# Designing a minibinder against CinA

Target, damage-inducible protein CinA from a Flavobacteriales bacterium (possibly a single domain): MKILPKDLSKILLENKFTISVAESCSAGGISSCICSVPGSSTYFLGGIVAYSNLSKQRDLGVREEDIKKFSEVSDVVAKQMSLGVKRKFNSDFSISTTGYSGPDGLDVGKVFISISNPLETVVKKYDFKGSRQEITNQIIETSLQNLISEIKLFIFSNK

Starting binder, 86 residues: QFYEPIFAKNPQDALKKLKPIGPNDKVFVVATPFDDDDDGDVEYPVILVVLRTKADGSKEKEEHSFKANGEELAEFVKAILARINQ

This is the structural model for those sequences.
Amino acid sequence: MKILPKDLSKILLENKFTISVAESCSAGGISSCICSVPGSSTYFLGGIVAYSNLSKQRDLGVREEDIKKFSEVSDVVAKQMSLGVKRKFNSDFSISTTGYSGPDGLDVGKVFISISNPLETVVKKYDFKGSRQEITNQIIETSLQNLISEIKLFIFSNK
Amino acid sequence: QFYEPIFAKNPQDALKKLKPIGPNDKVFVVATPFDDDDDGDVEYPVILVVLRTKADGSKEKEEHSFKANGEELAEFVKAILARINQ
Repeated sequence: MKILPKDLSKILLENKFTISVAESCSAGGISSCICSVPGSSTYFLGGIVAYSNLSKQRDLGVREEDIKKFSEVSDVVAKQMSLGVKRKFNSDFSISTTGYSGPDGLDVGKVFISISNPLETVVKKYDFKGSRQEITNQIIETSLQNLISEIKLFIFSNK
Repeated sequence: QFYEPIFAKNPQDALKKLKPIGPNDKVFVVATPFDDDDDGDVEYPVILVVLRTKADGSKEKEEHSFKANGEELAEFVKAILARINQ
């Protein structure tokens, strides 16, 4: 875990990229990990914990009809969240998380992680296993690794 | 639209699940950079991405996620290179 925020810092600083974060099921954990690196305010422009459907709509521009049609735990909503936060902070990259961390209910462990780069957006679906805390930890770790991976892929694709 | 990364239990499981690599595919192994404090018990998250070029020229991503220590990662990279040279 602690190595990932340092690796993210290195690639962002080397390339002068900025990031922003929209968190639902990760509950601020991604932002906390990013901020654990001294000097992260250079590239981390901010984040929103959009823990309600109202907050997704009001603060990130998620469309109510898409929440109704697809659920707030969907690729459509995850994409709108990452695009919304990227627009709000004017960052180069953004990441969003929406999903079910449990322990109760159907579809426990179903999570969408969306990353917007300067040109496009990639959404990934996960089925994490474990307790609520284990699922939350997997979301945070996977999100940090996905940020590093998607930034590296963007750099290679645009040389 | 979305895709689902394939979780693997370990590098060997990832190799078992990996579809054949074609001559026009691009392969990326994304891992945490290794620092001086290698103790062999530390597992690092690894993402294998294969950017597949289909016959019509369109692109498709295949992605595998697993954890590996440094020795396992080195052997995994050797195995990937062997598959590319097939």

The binder's N-terminal loop runs along the target strand spanning Val122 to Tyr126. The binder's sheet faces a target helix bearing Gln145, Ser149, Glu150, Leu153 and Phe156, and also reaches the target's N-terminus.

All structures and binding outcomes here come from computer prediction, and none is measured. Each candidate is compared with the parent sequence, the best design up to that point.

## 1. p.Glu4Asp + p.Phe28Tyr

Q: Binder Glu4 lies against target Lys125, and binder Phe28 against target Leu153 and Phe156. Is predicted binding gained or reduced?

A: Greatly reduced, so the parent stays. No reliable complex emerges. A hydroxyl may suit the hydrophobic patch poorly, or aspartate may be too short; the effects cannot be separated.

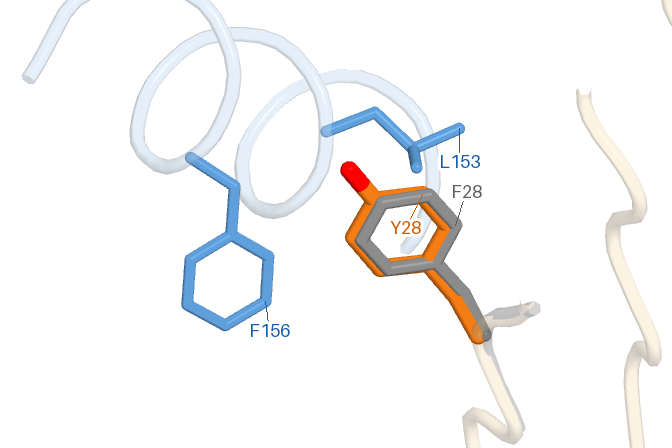
p.Phe28Tyr overlaid on the parent pose near target Leu153 and Phe156, with the old side chain gray, the new orange and target residues blue. Only one of the repeated predictions is pictured each time, with dashes for its possible hydrogen bonds; a bond that most other predictions lack is treated as absent in the text.

## 2. p.Pro5Phe + p.Pro33Arg

Q: Binder loop residues Pro5 and Pro33 touch target Lys124/Tyr126 and Asp7, respectively. Do these replacements improve predicted binding, or are they a liability?

A: They are a major liability and are dropped. The model cannot place the binder with confidence. Either proline may help hold its loop in shape.

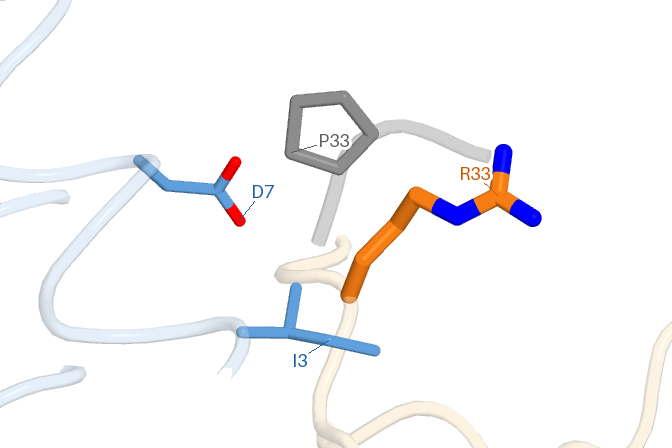
p.Pro33Arg overlaid on the parent pose near target Ile3 and Asp7.

## 3. p.Tyr3Phe

Q: Binder Tyr3 rests on target Val122 and Lys124, and its backbone hydrogen-bonds to target Val123 and Lys125. Is this variant a stronger predicted binder?

A: Yes, stronger, and it becomes the parent. Phe3 keeps the same contacts, so they do not explain the gain. Perhaps the hydroxyl is costly to shield from water here.

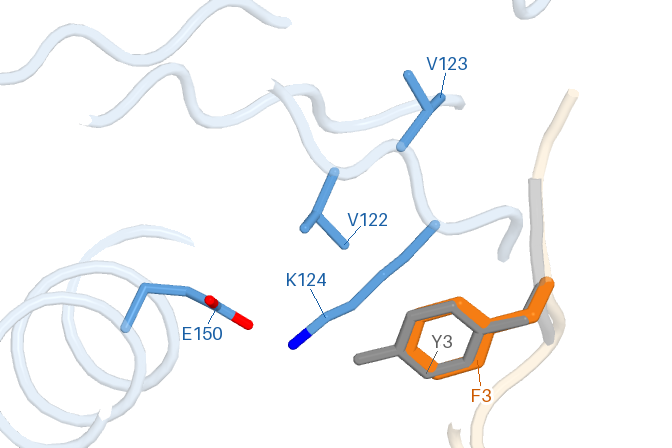
p.Tyr3Phe with target Val122, Val123, Lys124 and Glu150.

## 4. p.Thr32Met + p.Pro45Glu

Q: In the binder's sheet, Thr32 grazes target Leu4 and Asp7, while Pro45 meets target Gln145. Is this a better, worse or equivalent predicted binder?

A: A much worse binder, so the parent stands. Its placement is uncertain. Glu45 could be repelled by target Glu141, though Met32 may also contribute.

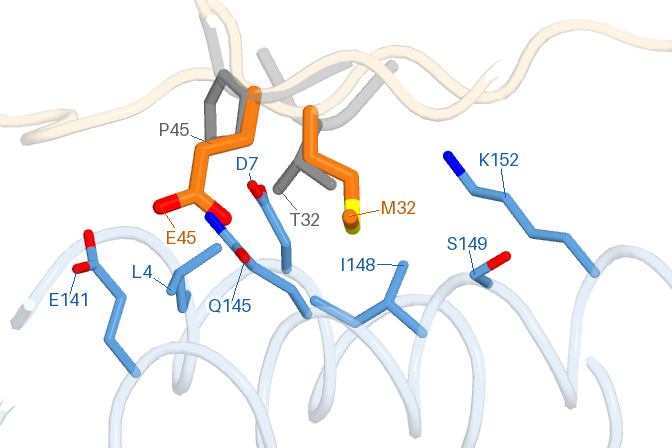
p.Thr32Met + p.Pro45Glu overlaid on the parent pose near target Leu4, Asp7, Glu141 and Gln145.

## 5. p.Pro5Gln + p.Asp38Met

Q: Binder Pro5 sits against target Lys124 and Tyr126; binder Asp38, in a loop, has no lasting target contact. Is tighter or looser binding expected?

A: Far looser, with no dependable pose, and neither replacement is kept. A second setback on replacing Pro5 suggests its rigid ring matters, although both tests include another change.

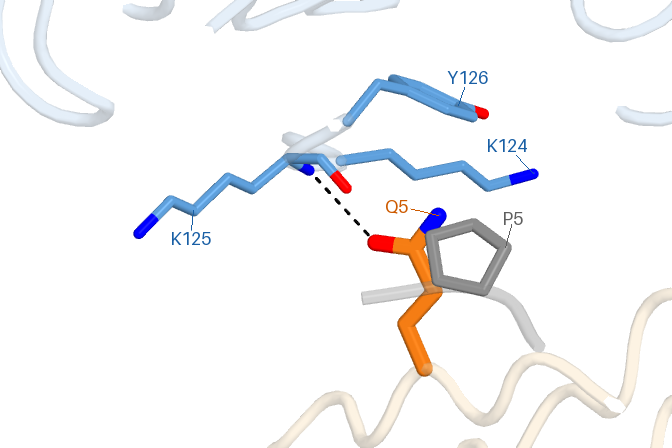
p.Pro5Gln with target Lys124, Lys125 and Tyr126.

## 6. p.Phe34Met + p.Lys61Arg

Q: Binder Phe34, in a loop, makes no consistent target contact. Lys61, in the binder's fourth strand, forms a salt bridge with target Glu150. Is modelled binding gained or reduced?

A: Gained, and both replacements carry forward. Met34 reaches target Glu141. Arg61 keeps the bridge despite approaching the positive target Lys124; its broad guanidinium group may engage the carboxylate better. Binder Gln1 also trades its hydrogen bond to target Asp75 for backbone pairing with target Thr121 and Val123. This candidate alone cannot assign credit.

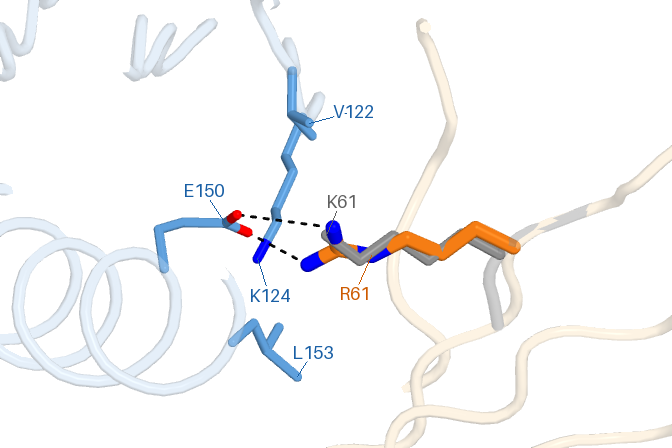
p.Lys61Arg with target Val122, Lys124, Glu150 and Leu153.

## 7. p.Val30Ile + p.Leu51Phe

Q: In the binder's sheet, Val30 touches target Ser149, while Leu51 has no regular target partner. Do these replacements help or hinder predicted binding?

A: They help, giving a new parent. Ile30 retains target Ser149, and both new side chains reach target Leu153, plausibly covering that hydrophobic surface more fully. Binder Gln1 also meets target Val122.

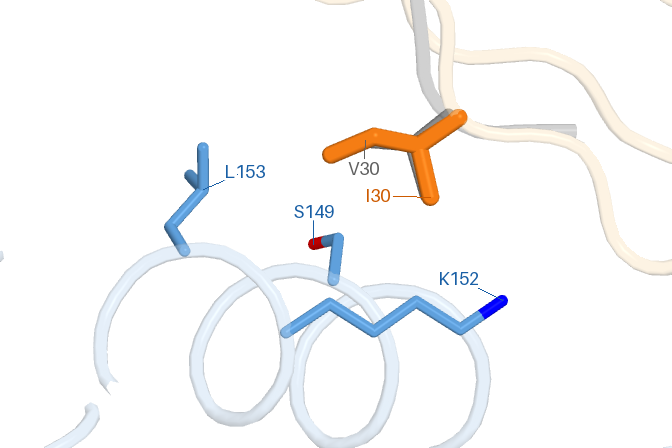
p.Val30Ile with target Ser149, Lys152 and Leu153.

## 8. p.Phe28Met + p.Ile30Leu

Q: Binder Phe28 covers target Leu153 and Phe156, and binder Ile30 touches target Ser149 and Leu153. Is this variant predicted to bind more strongly?

A: No, more weakly, and the parent remains. The partners are unchanged, leaving the loss unexplained. A flat ring at 28 may fit better, or β-branched isoleucine may better support the strand.

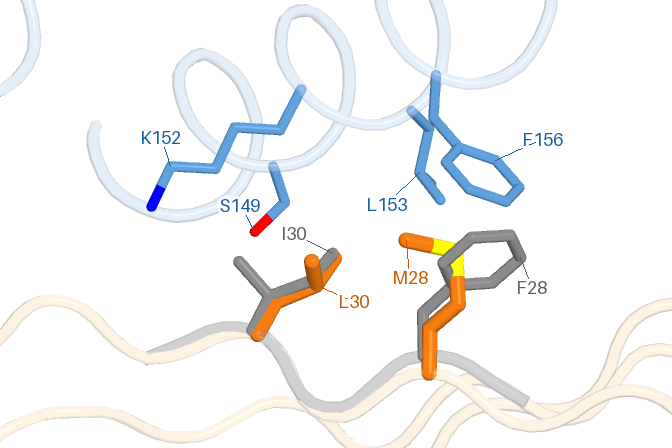
p.Phe28Met + p.Ile30Leu with target Ser149, Lys152, Leu153 and Phe156.

## 9. p.Phe2His + p.Thr32Leu

Q: Binder Phe2 nestles among target Asp75, Phe112, Val123 and Lys125. Binder Thr32 now rests against target Leu4 and Asp7. Is the predicted binder better, worse or equivalent?

A: Better, and it becomes the parent. His2 preserves the ring's contacts and adds a hydrogen bond to target Asp75, while Leu32 switches to target Gln145 and Ile148. Either could account for the gain.

Elsewhere, binder Glu4 forms a salt bridge with target Lys125, and binder Pro33 gains target Ile3 and Leu4. Binder Gln1 loses its hold on the target strand.

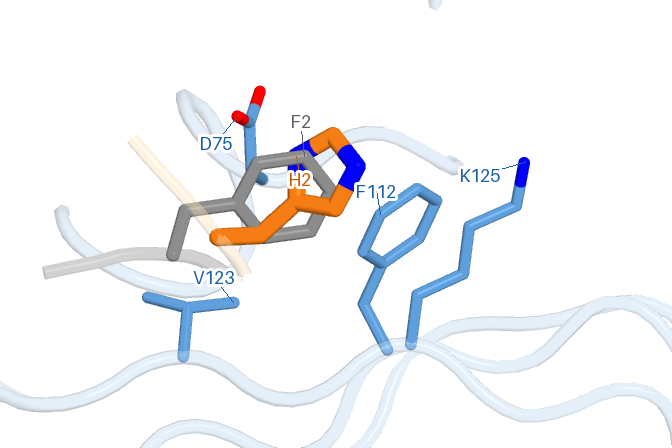
p.Phe2His with target Asp75, Phe112, Val123 and Lys125.

## 10. p.Phe51Gln

Q: Binder Phe51 leans on target Leu153. Is modelled binding tighter or looser with glutamine?

A: Neither, really, so Phe51 stays. Gln51 gives up the contact at little apparent cost. This hints that Ile30 matters more in candidate 7.

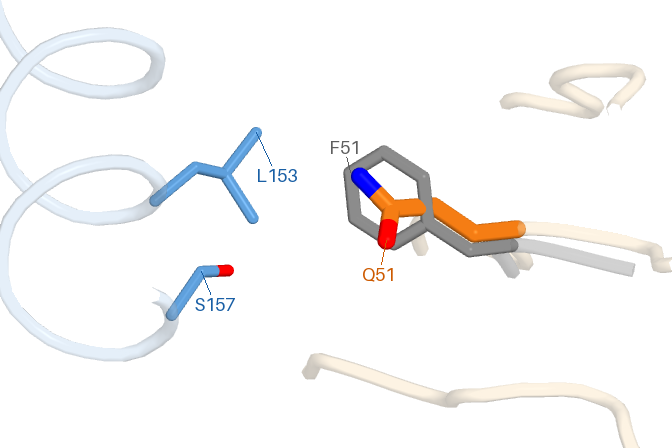
p.Phe51Gln with target Leu153 and Ser157.

## 11. p.Phe7Val

Q: Phe7, in the binder's first strand, meets target Tyr126. Is predicted binding gained or reduced?

A: Neither; it is about the same, and the parent is retained. The smaller Val7 no longer reaches target Tyr126, suggesting that this aromatic contact contributes little.

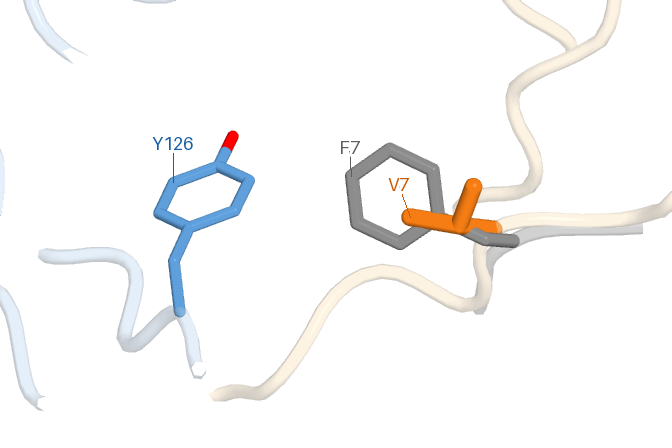
p.Phe7Val with target Tyr126.

## 12. p.Gln1Met + p.Asp35Pro

Q: Binder Gln1 only brushes target Asp75 and Val123. Binder Asp35, in a loop, lies against target Met1, Lys2 and Ile3 and hydrogen-bonds to their backbone. Are these replacements a predicted improvement or a liability?

A: A liability, and both are discarded. Binder Pro35 touches only target Ile3, having no polar side chain to cap the start of that helix. Binder Met1 gains backbone bonds to target Thr121 and Val123, but binder His2 loses target Phe112 and Lys125. Either loss could matter.

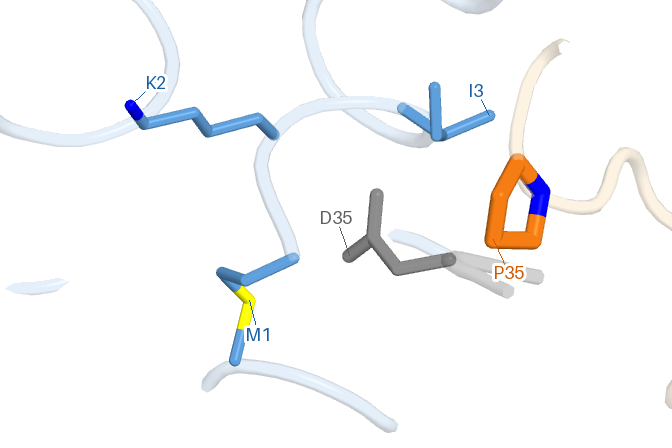
p.Asp35Pro with target Met1, Lys2 and Ile3.

## 13. p.Arg61Lys

Q: Binder Arg61 pairs with target Glu150, close to target Lys124. Is the lysine variant a stronger predicted binder?

A: No, it is weaker, and Arg61 stays. Lys61 keeps the salt bridge, though binder Asp35 loses its packing against target Met1. This single reversal supports a role for arginine in candidate 6, perhaps through its reach or hydrogen-bonding geometry.

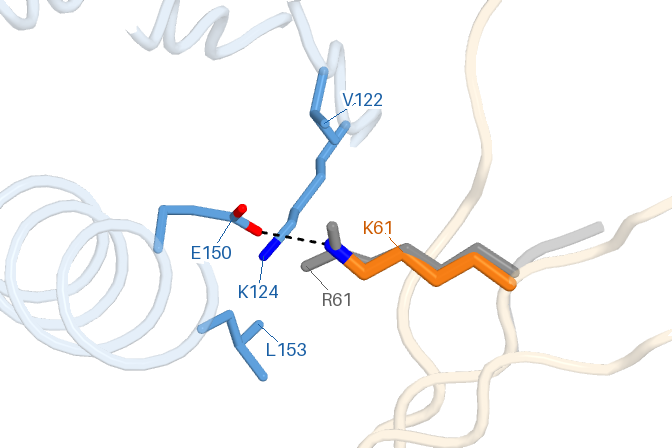
p.Arg61Lys with target Val122, Lys124, Glu150 and Leu153.

## 14. p.Arg61Ala

Q: Binder Arg61 sits between opposite charges, target Glu150 and Lys124. Does alanine make a better, worse or equivalent predicted binder?

A: A far worse binder, so the parent holds. No credible complex is found. Losing the salt bridge probably outweighs any relief from repulsion by target Lys124.

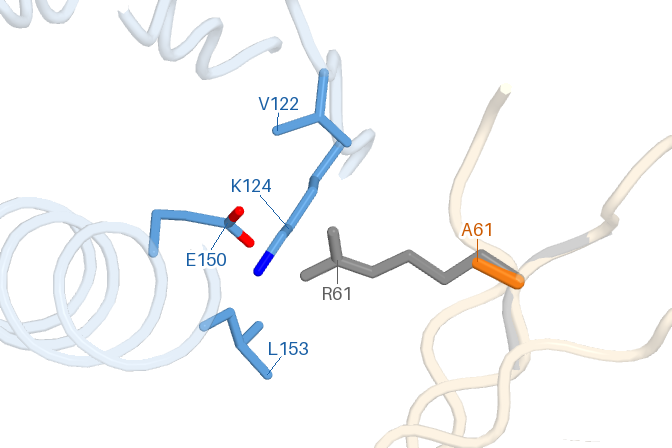
p.Arg61Ala overlaid on the parent pose near target Lys124 and Glu150.

## 15. p.Phe51Tyr + p.Arg61Ala

Q: Binder Phe51 contacts target Leu153, and binder Arg61 bridges to target Glu150. Is predicted binding tighter or looser?

A: Much looser, and the parent is unchanged. Tyr51 still touches target Leu153, but Ala61 has no stable partner. Binder Pro33 loses target Leu4, and binder Asp35 loses target Met1. Given candidate 14, Ala61 is the likely cause.

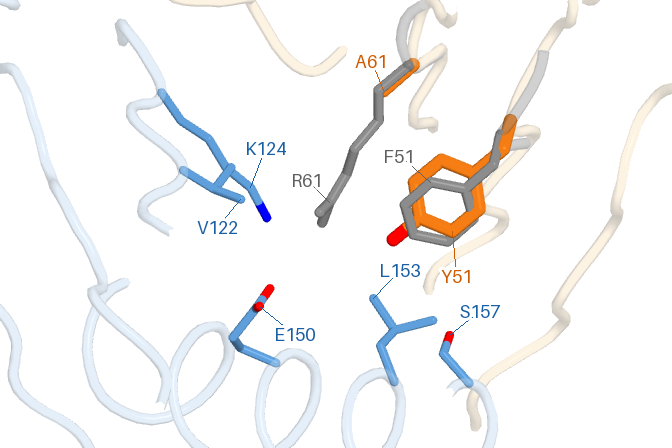
p.Phe51Tyr + p.Arg61Ala with target Lys124, Glu150, Leu153 and Ser157.

## 16. p.His2Asn + p.Glu4Ile

Q: Binder His2 hydrogen-bonds to target Asp75 and touches target Phe112, Val123 and Lys125. Binder Glu4 forms a salt bridge with that lysine. Is computed binding gained or reduced?

A: Reduced, so neither is adopted. Asn2 keeps the hydrogen bond but loses target Phe112 and Lys125; Ile4 touches the lysine without pairing with its charge. Binder Gln1 regains backbone bonds to the target strand, apparently too little to offset the missing ring, charge or both.

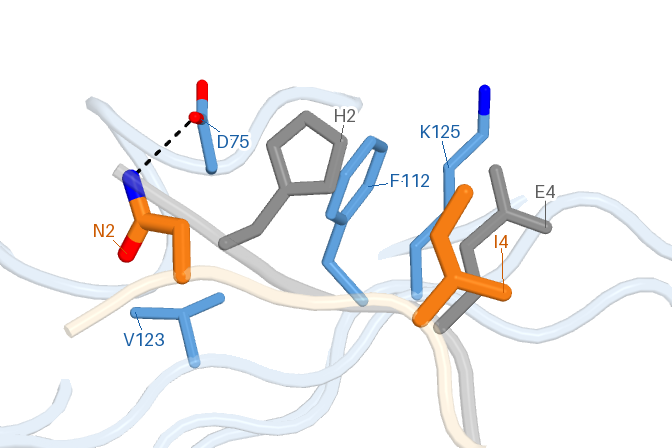
p.His2Asn + p.Glu4Ile with target Asp75, Phe112, Val123 and Lys125.

## What this target wants

Candidate 9 is the best overall, with a confidently modelled interface and far better predicted binding than the start. It carries p.Phe2His + p.Tyr3Phe + p.Val30Ile + p.Thr32Leu + p.Phe34Met + p.Leu51Phe + p.Lys61Arg.

Final sequence: QHFEPIFAKNPQDALKKLKPIGPNDKVFVIALPMDDDDDGDVEYPVILVVFRTKADGSKEREEHSFKANGEELAEFVKAILARINQ

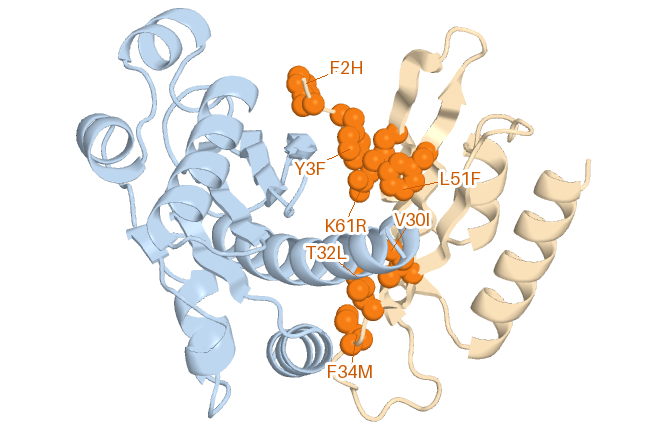
The final complex, with the target pale blue, the binder pale orange and side chains that differ from the start as orange spheres.

Single replacements give the clearest lessons. At binder position 61, facing target Glu150, the predictions favor arginine over lysine, and strongly over alanine. At binder position 3, whose backbone pairs with the target strand, they favor phenylalanine over tyrosine.

Paired replacements support the rest more tentatively. The predictions favor a hydrogen-bonding ring, binder His2, beside target Asp75, and an acid, binder Glu4, beside target Lys125. They favor hydrophobic binder Phe28, Ile30 and Leu32 along the target helix from Gln145 to Phe156, and binder Asp35 against the target's N-terminal backbone. Binder positions 7 and 51 tolerate the smaller side chains tried, and Met34 retains no steady target contact.

Above all, the predictions argue against removing the positive charge at binder position 61. They also advise caution in replacing binder Pro5, Pro33, Pro45 or Phe28, since every candidate that does so fares worse, though always alongside a second change.